Scientist: How can a small protein grip an exposed strand edge where greasy side chains sit among charged ones? That is the problem posed by this RelE family toxin, from a type II toxin-antitoxin system of Enterobacterales.

The target sequence is: MKLLFQETKSFEEDLRKLPEKLKEKVINSINEQSLSFAEKQIANSKKIKRLAQSNHCLNSESSLYELKVDLKTRVILSIDDDPLFGQVIFTLYRVVSPKDFQVALKNISEALYQRSKN

The starting minibinder is: MAVEAEVKENGKYYGVYFSVAPEVFEAFHERLRERLEDAEGVRVLVSPPKYQPGAPNIVVVRMKKRSKDVERAKRIAEEVFKEFNN

The predicted pose of the binder on its target:
């Protein structure tokens, strides 16, 4: 199973603001969880949780997830199947603190809903 | 060649898989993202999420065949490919 990634501009901007050691921790956490998913097909664990959301935002093949990097650092991402050759796509949306998490999630969900209506 | 390409497709999607030399990977990836920013039903994907020294990097342009922008996206992918292989 091949893993493909899409880094949004917002994710890259969030990452640039982080201290270098925290950047490495975020990247390593993403790589670890994506490999675990590819091996076990399990997207729910102690560190990664599927988020409840309106089905109007995403189809049934993808959902938003919270990845807990540490107590202060969360990644918002989506996981979907790539219909070409059985590949899995990770879309990386944001790196935020728990304080900012709900606002970031709302903004992502609203943006995805508007794109799905078109 | 700095960039090699393979076309893959099924009934619903058309995809161009680029193997990109490390020294041009970031520029190639960003050029595609810029040129395809407004293309409906088109995604620019990478593997791995960061350049790793000594390994080829992969950029994929995935297109829904039913997209109004599919032909423009094919043209852009070809143009960027040629730009980096001059």
């Amino acid at each position: 199973m091949k893993l493909l990634f899409q880094e949004t501009k917002s994710f890259e901007e969030d990452l640039r603001k982080l201290p270098e050691k925290l950047k490495e921790k975020v990247i390593n956490s993403i790589n670890e969880q994506s490999l675990s998913f590819a091996e076990k097909q399990i997207a729910n664990s102690k560190k990664i949780k599927r988020l409840a959301q309106s089905n109007h935002c995403l189809n049934s093949e993808s959902s938003l997830y919270e990845l807990k990097v540490d107590l202060k650092t969360r990644v918002i991402l989506s996981i979907d199947d790539d219909p070409l050759f059985g590949q899995v796509i990770f879309t990386l949306y944001r790196v935020v603190s728990p304080k900012d998490f709900q606002v970031a999630l709302k903004n992502i969900s609203e943006a995805l809903y508007q794109r799905s209506k078109n | 060649m700095a960039v090699e390409a393979e076309v893959k497709e099924n009934g619903k999607y058309y995809g161009v898989y680029f193997s990109v030399a490390p020294e041009v990977f970031e520029a190639f990836h960003e050029r595609l993202r810029e040129r395809l920013e407004d293309a409906e039903g088109v995604r620019v994907l990478v593997s791995p999420p960061k350049y790793q020294p000594g390994a080829p990097n992969i950029v994929v342009v995935r297109m829904k065949k039913r997209s109004k922008d599919v032909e423009r996206a094919k043209r852009i992918a070809e143009e960027v490919f040629k730009e980096f292989n001059n």

Colleague: Every structure and binding change here is a computer prediction, not an experimental observation.

Scientist: Take K8L/L45K. Binder Lys8 rests on target Phe85, and binder Leu45 on the target's Leu4, Gln6 and Ile89.

Colleague: That mutant is expected to reduce affinity sharply, with no reliable pose. Putting a charge against Leu4 and Ile89 may be costly, though either replacement could be responsible.

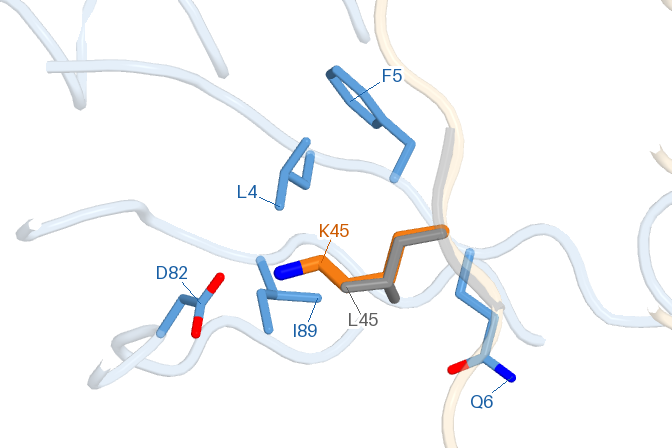
L45K overlaid on the earlier pose near target Leu4, Gln6 and Ile89, with the old side chain gray, the new orange and target residues blue. These views use one predicted model apiece and draw its polar contacts as dashes; the text follows the consensus of the predictions, so the two can differ.

Scientist: What about E9F/E30L? Binder Glu9 grazes target Leu84, while binder Glu30 lies near the like charge of target Glu12.

Colleague: A large loss of affinity is expected. With no dependable pose, the two effects can't be separated.

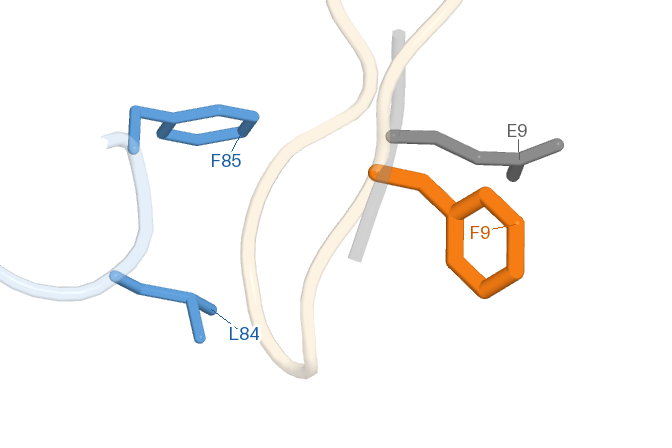
E9F beside target Leu84 and Phe85.

Scientist: And E30V alone, removing that acid near target Glu12?

Colleague: It too is expected to reduce affinity greatly, leaving the pose uncertain. The contacts don't explain why. Perhaps Glu30 supports its own helix or positions binder Arg33.

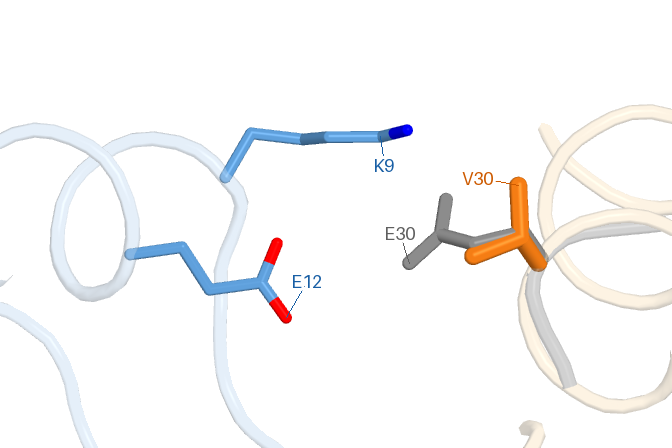
E30V overlaid on the earlier pose near target Lys9 and Glu12.

Scientist: E30A/R33F also replaces that arginine, which forms a salt bridge with target Glu12 and hydrogen-bonds to the target's Glu7 backbone.

Colleague: Expected affinity falls steeply, again without a convincing pose. Phenylalanine can make neither bond, but losing Glu30 might be enough by itself.

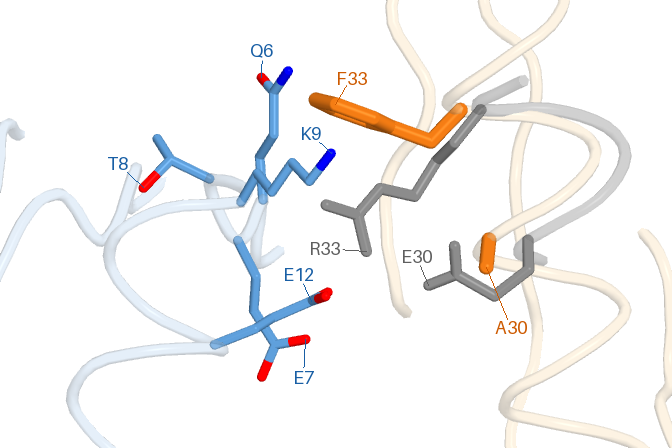
R33F and E30A near target Glu7, Lys9 and Glu12.

Scientist: In a binder loop, Pro48 only brushes target Phe5. What does P48N do?

Colleague: It is expected to enhance affinity greatly and becomes the best design so far. Asn48 lies against Phe5, and binder Tyr51 now meets the target's Phe5, Ile30 and Leu92. Binder Asn10 and Ser47 lose hydrogen bonds to the target backbone, and binder Pro49 leaves Phe5. Removing proline's constraint probably lets the loop settle onto this hydrophobic patch.

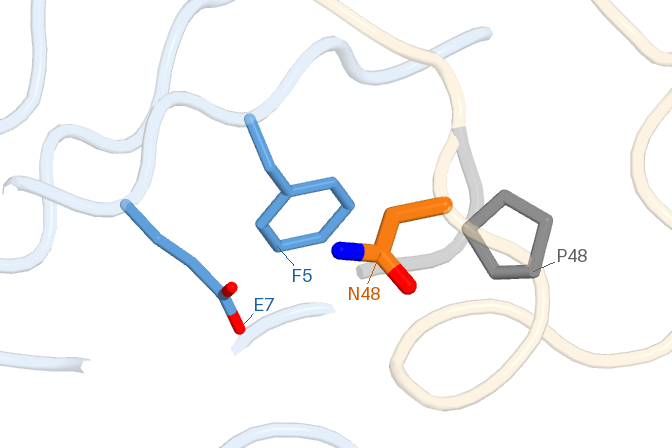
P48N beside target Phe5 and Glu7.

Scientist: From there, how does R33Y fare, given Arg33's salt bridge to target Glu12?

Colleague: This one is expected to reduce affinity. Tyrosine merely skims the target's Glu7 and Lys9, so the lost charge pairing is the likely cost.

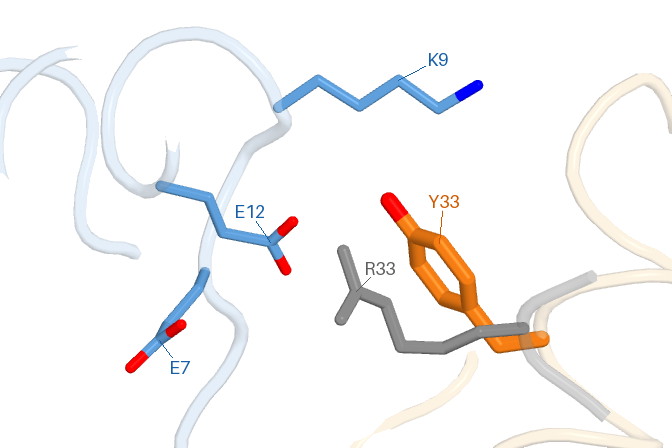
R33Y near target Glu7, Lys9 and Glu12.

Scientist: Y51F removes a hydroxyl. Tyr51 hydrogen-bonds to target Glu7 and nestles among the target's Phe5, Ile27, Ile30 and Leu92.

Colleague: Expected affinity is about unchanged, so tyrosine stays. Phenylalanine loses the hydrogen bond but keeps the packing and reaches target Phe11. The ring seems to matter more than the hydroxyl.

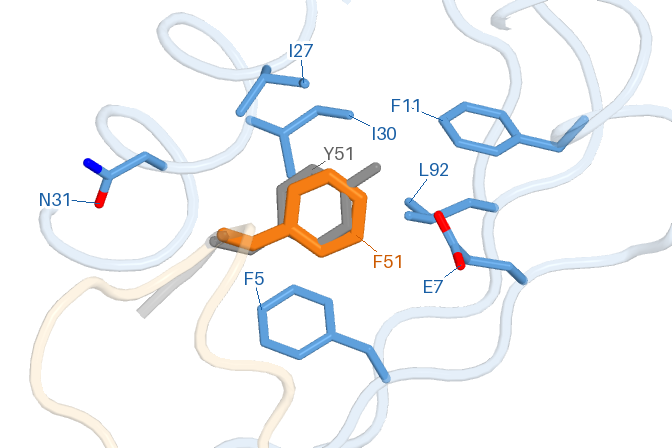
Y51F among target Phe5, Glu7, Phe11, Ile27, Ile30 and Leu92.

Scientist: And Y13R, where the tyrosine covers target Pro83 and Leu84?

Colleague: That is expected to reduce affinity, even though arginine pairs with the target's Glu61 and Asp82 and touches Phe85. Those salt bridges may not repay the lost ring packing.

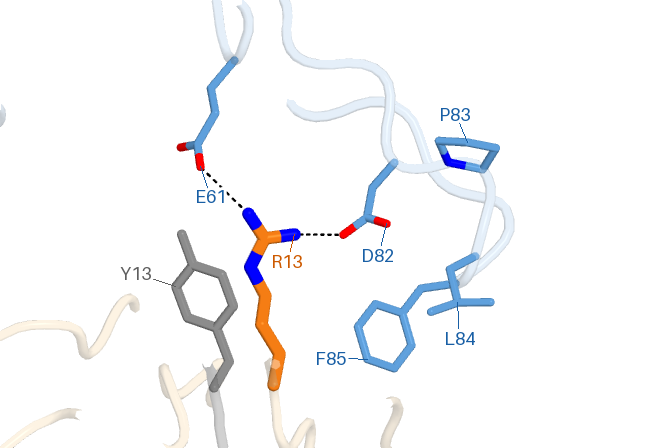
Y13R near target Glu61, Asp82, Pro83, Leu84 and Phe85.

Scientist: Consider G15N/L45V. Gly15, in a binder strand, hardly reaches target Leu84 and Phe85. Leu45 still sits on target Leu4, Gln6 and Ile89.

Colleague: Together they are expected to enhance affinity, giving a new best design so far. Val45 keeps the leucine's partners, while Asn15 meets Phe85, as binder Asn10 and Tyr13 now do. Better enclosure of that ring may help, but this mutant can't apportion credit.

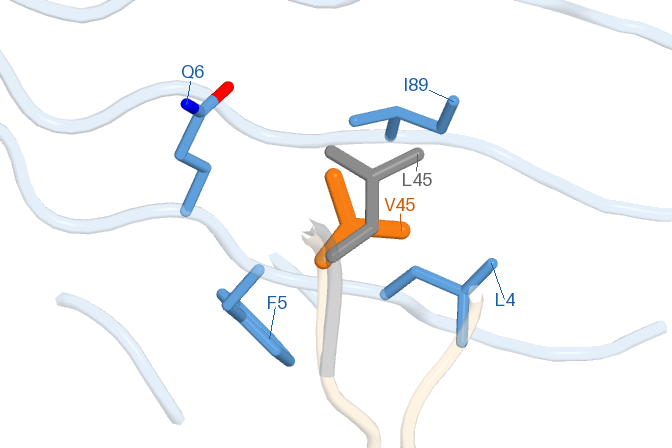
L45V against target Leu4, Gln6 and Ile89.

Scientist: How about K8L/P53Y? Lys8 touches target Phe85 but sits near the like-charged target Lys2, and Pro53 grazes target Asn31.

Colleague: The pair is expected to reduce affinity substantially. Leu8 stays on Phe85, Tyr53 only brushes the target's Asn28 and Asn31, and binder Tyr17 leaves Lys2. Both mutants containing Leu8 fare poorly, but neither isolates it.

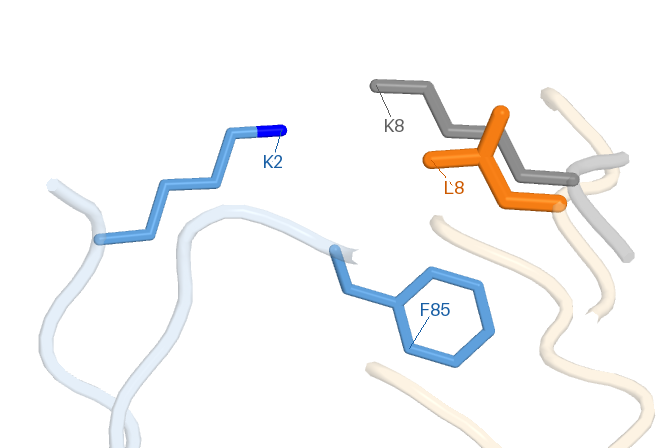
K8L near target Lys2 and Phe85.

Scientist: With R43A/K50L, what happens? Arg43 hydrogen-bonds to target Gln6 and Thr91 and pairs with target Asp80. Lys50 pairs with target Glu7 and leans on target Ile27.

Colleague: A severe drop in affinity is expected, and no trustworthy pose emerges. Neither new side chain can supply those polar bonds, though which loss matters more is unclear.

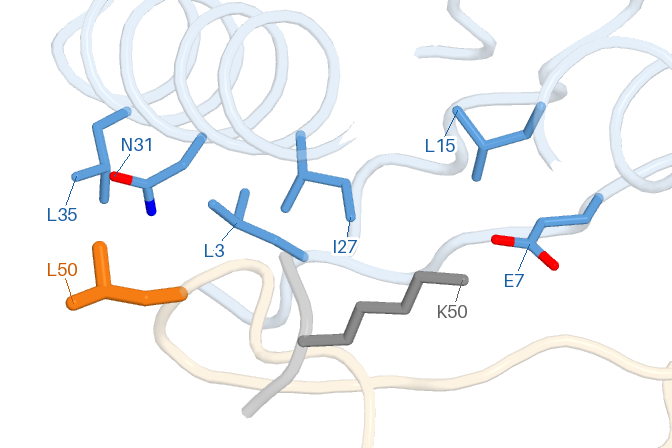
K50L overlaid on the earlier pose near target Glu7 and Ile27.

Scientist: Does A39N matter? That loop alanine makes no consistent contact with the target.

Colleague: It is expected to reduce affinity. Asparagine makes no lasting contact either, so the interface offers no explanation.

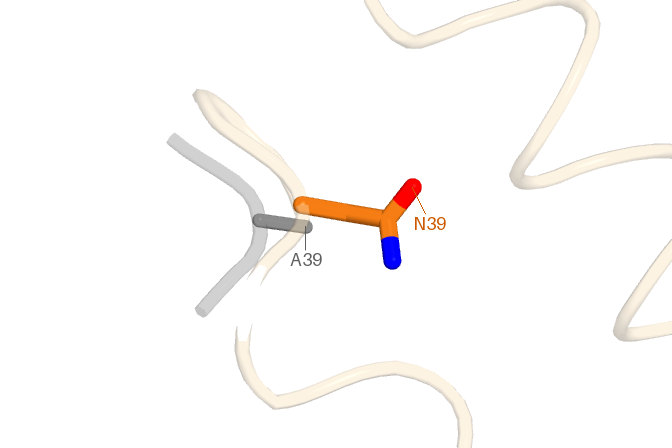
A39N, with no target residue close enough to draw.

Scientist: N15G restores glycine where asparagine rests on target Phe85, leaving Val45 in place.

Colleague: The reversal is expected to reduce affinity markedly. Position 15 loses its hold on Phe85, and binder Tyr17 leaves target Lys2. This isolates Asn15's value, which probably comes from covering Phe85 and perhaps from steadying the strand.

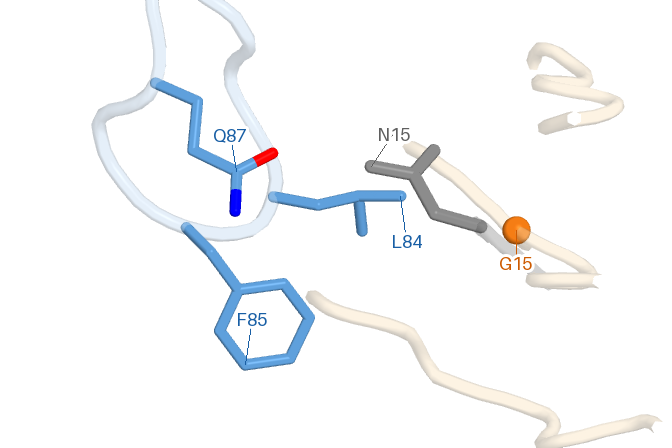
N15G near target Leu84, Phe85 and Gln87.

Scientist: What of V46R? Val46 hydrogen-bonds to target Phe5, backbone to backbone.

Colleague: Arginine there is expected to enhance affinity, making this the best design so far. The backbone bond persists, and binder Glu40 now touches target Asn118. The new side chain has no clear partner, so its benefit may be indirect.

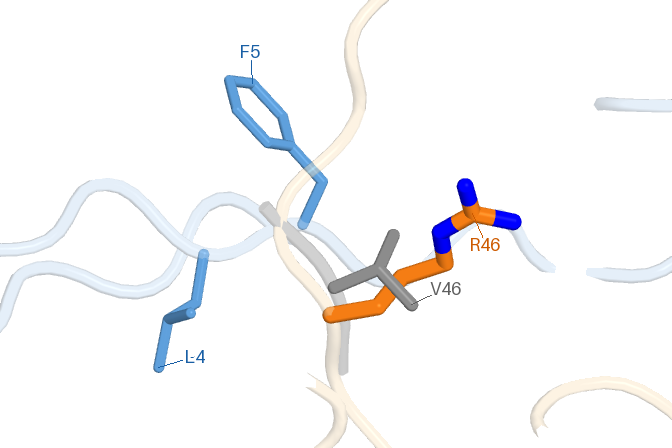
V46R beside target Leu4 and Phe5.

Scientist: N15Q/R43H alters both the asparagine on target Phe85 and the arginine bonded to target Gln6, Asp80 and Thr91.

Colleague: Little change in affinity is expected, and neither is carried forward. Gln15 keeps Phe85 and hydrogen-bonds to target Gln87. His43 scarcely reaches Gln6, but binder Arg62 picks up Asp80. Gains may offset losses, so Arg43 appears replaceable in this setting.

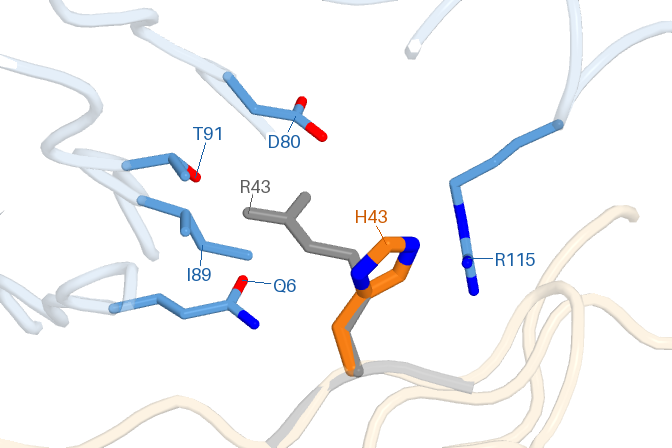
R43H near target Gln6, Asp80 and Thr91.

Scientist: And Y17F/V60T? Tyr17 lies on target Lys2 and hydrogen-bonds to target Gln87, while Val60 sits against target Leu4.

Colleague: These are expected to reduce affinity. Phe17 touches the target's Phe85 and Gln87 but loses Lys2 and the hydrogen bond, and the more polar Thr60 has little contact with Leu4. Either could account for it.

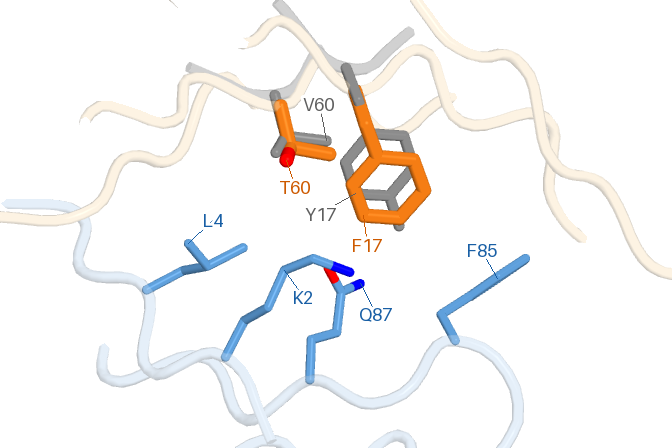
Y17F and V60T near target Lys2, Leu4, Phe85 and Gln87.

Scientist: Which design comes out best overall?

Colleague: The one carrying G15N/L45V/V46R/P48N. It has a confidently modelled interface and is expected to enhance affinity greatly over the start.

Its sequence is: MAVEAEVKENGKYYNVYFSVAPEVFEAFHERLRERLEDAEGVRVVRSNPKYQPGAPNIVVVRMKKRSKDVERAKRIAEEVFKEFNN

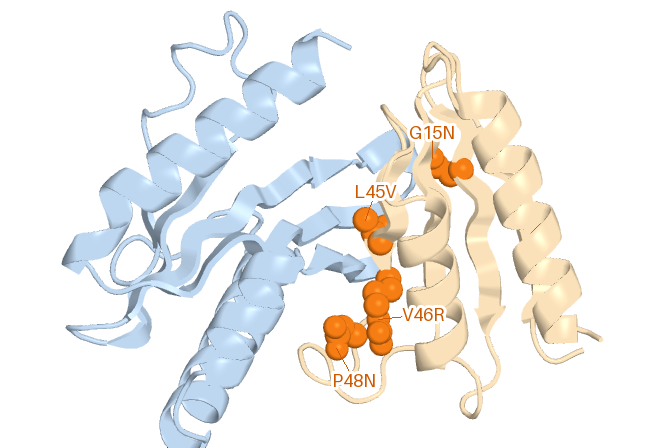
The final complex, with the target pale blue, the binder pale orange and side chains that differ from the start as orange spheres.

Scientist: So what does this target want from a binder?

Colleague: The predictions favor a strand paired with the target's Phe5 backbone through binder position 46, with nonpolar residues at 45 and 60 covering target Leu4. They favor asparagine over proline at 48, and an aromatic ring at 51 among the target's Phe5, Ile27, Ile30 and Leu92. Around target Phe85, they prefer tyrosine at 13 and an amide side chain at 15.

The favored polar contacts join binder Arg33 to target Glu12, binder Lys50 to target Glu7, binder Tyr17 to target Gln87, and a binder arginine to target Asp80, although only Arg33's role is tested alone. The predictions argue against glycine at 15, arginine at 13, asparagine at 39 and, more tentatively, lysine at 45 or leucine at 8. They also discourage making Glu30 nonpolar just because a like charge is nearby.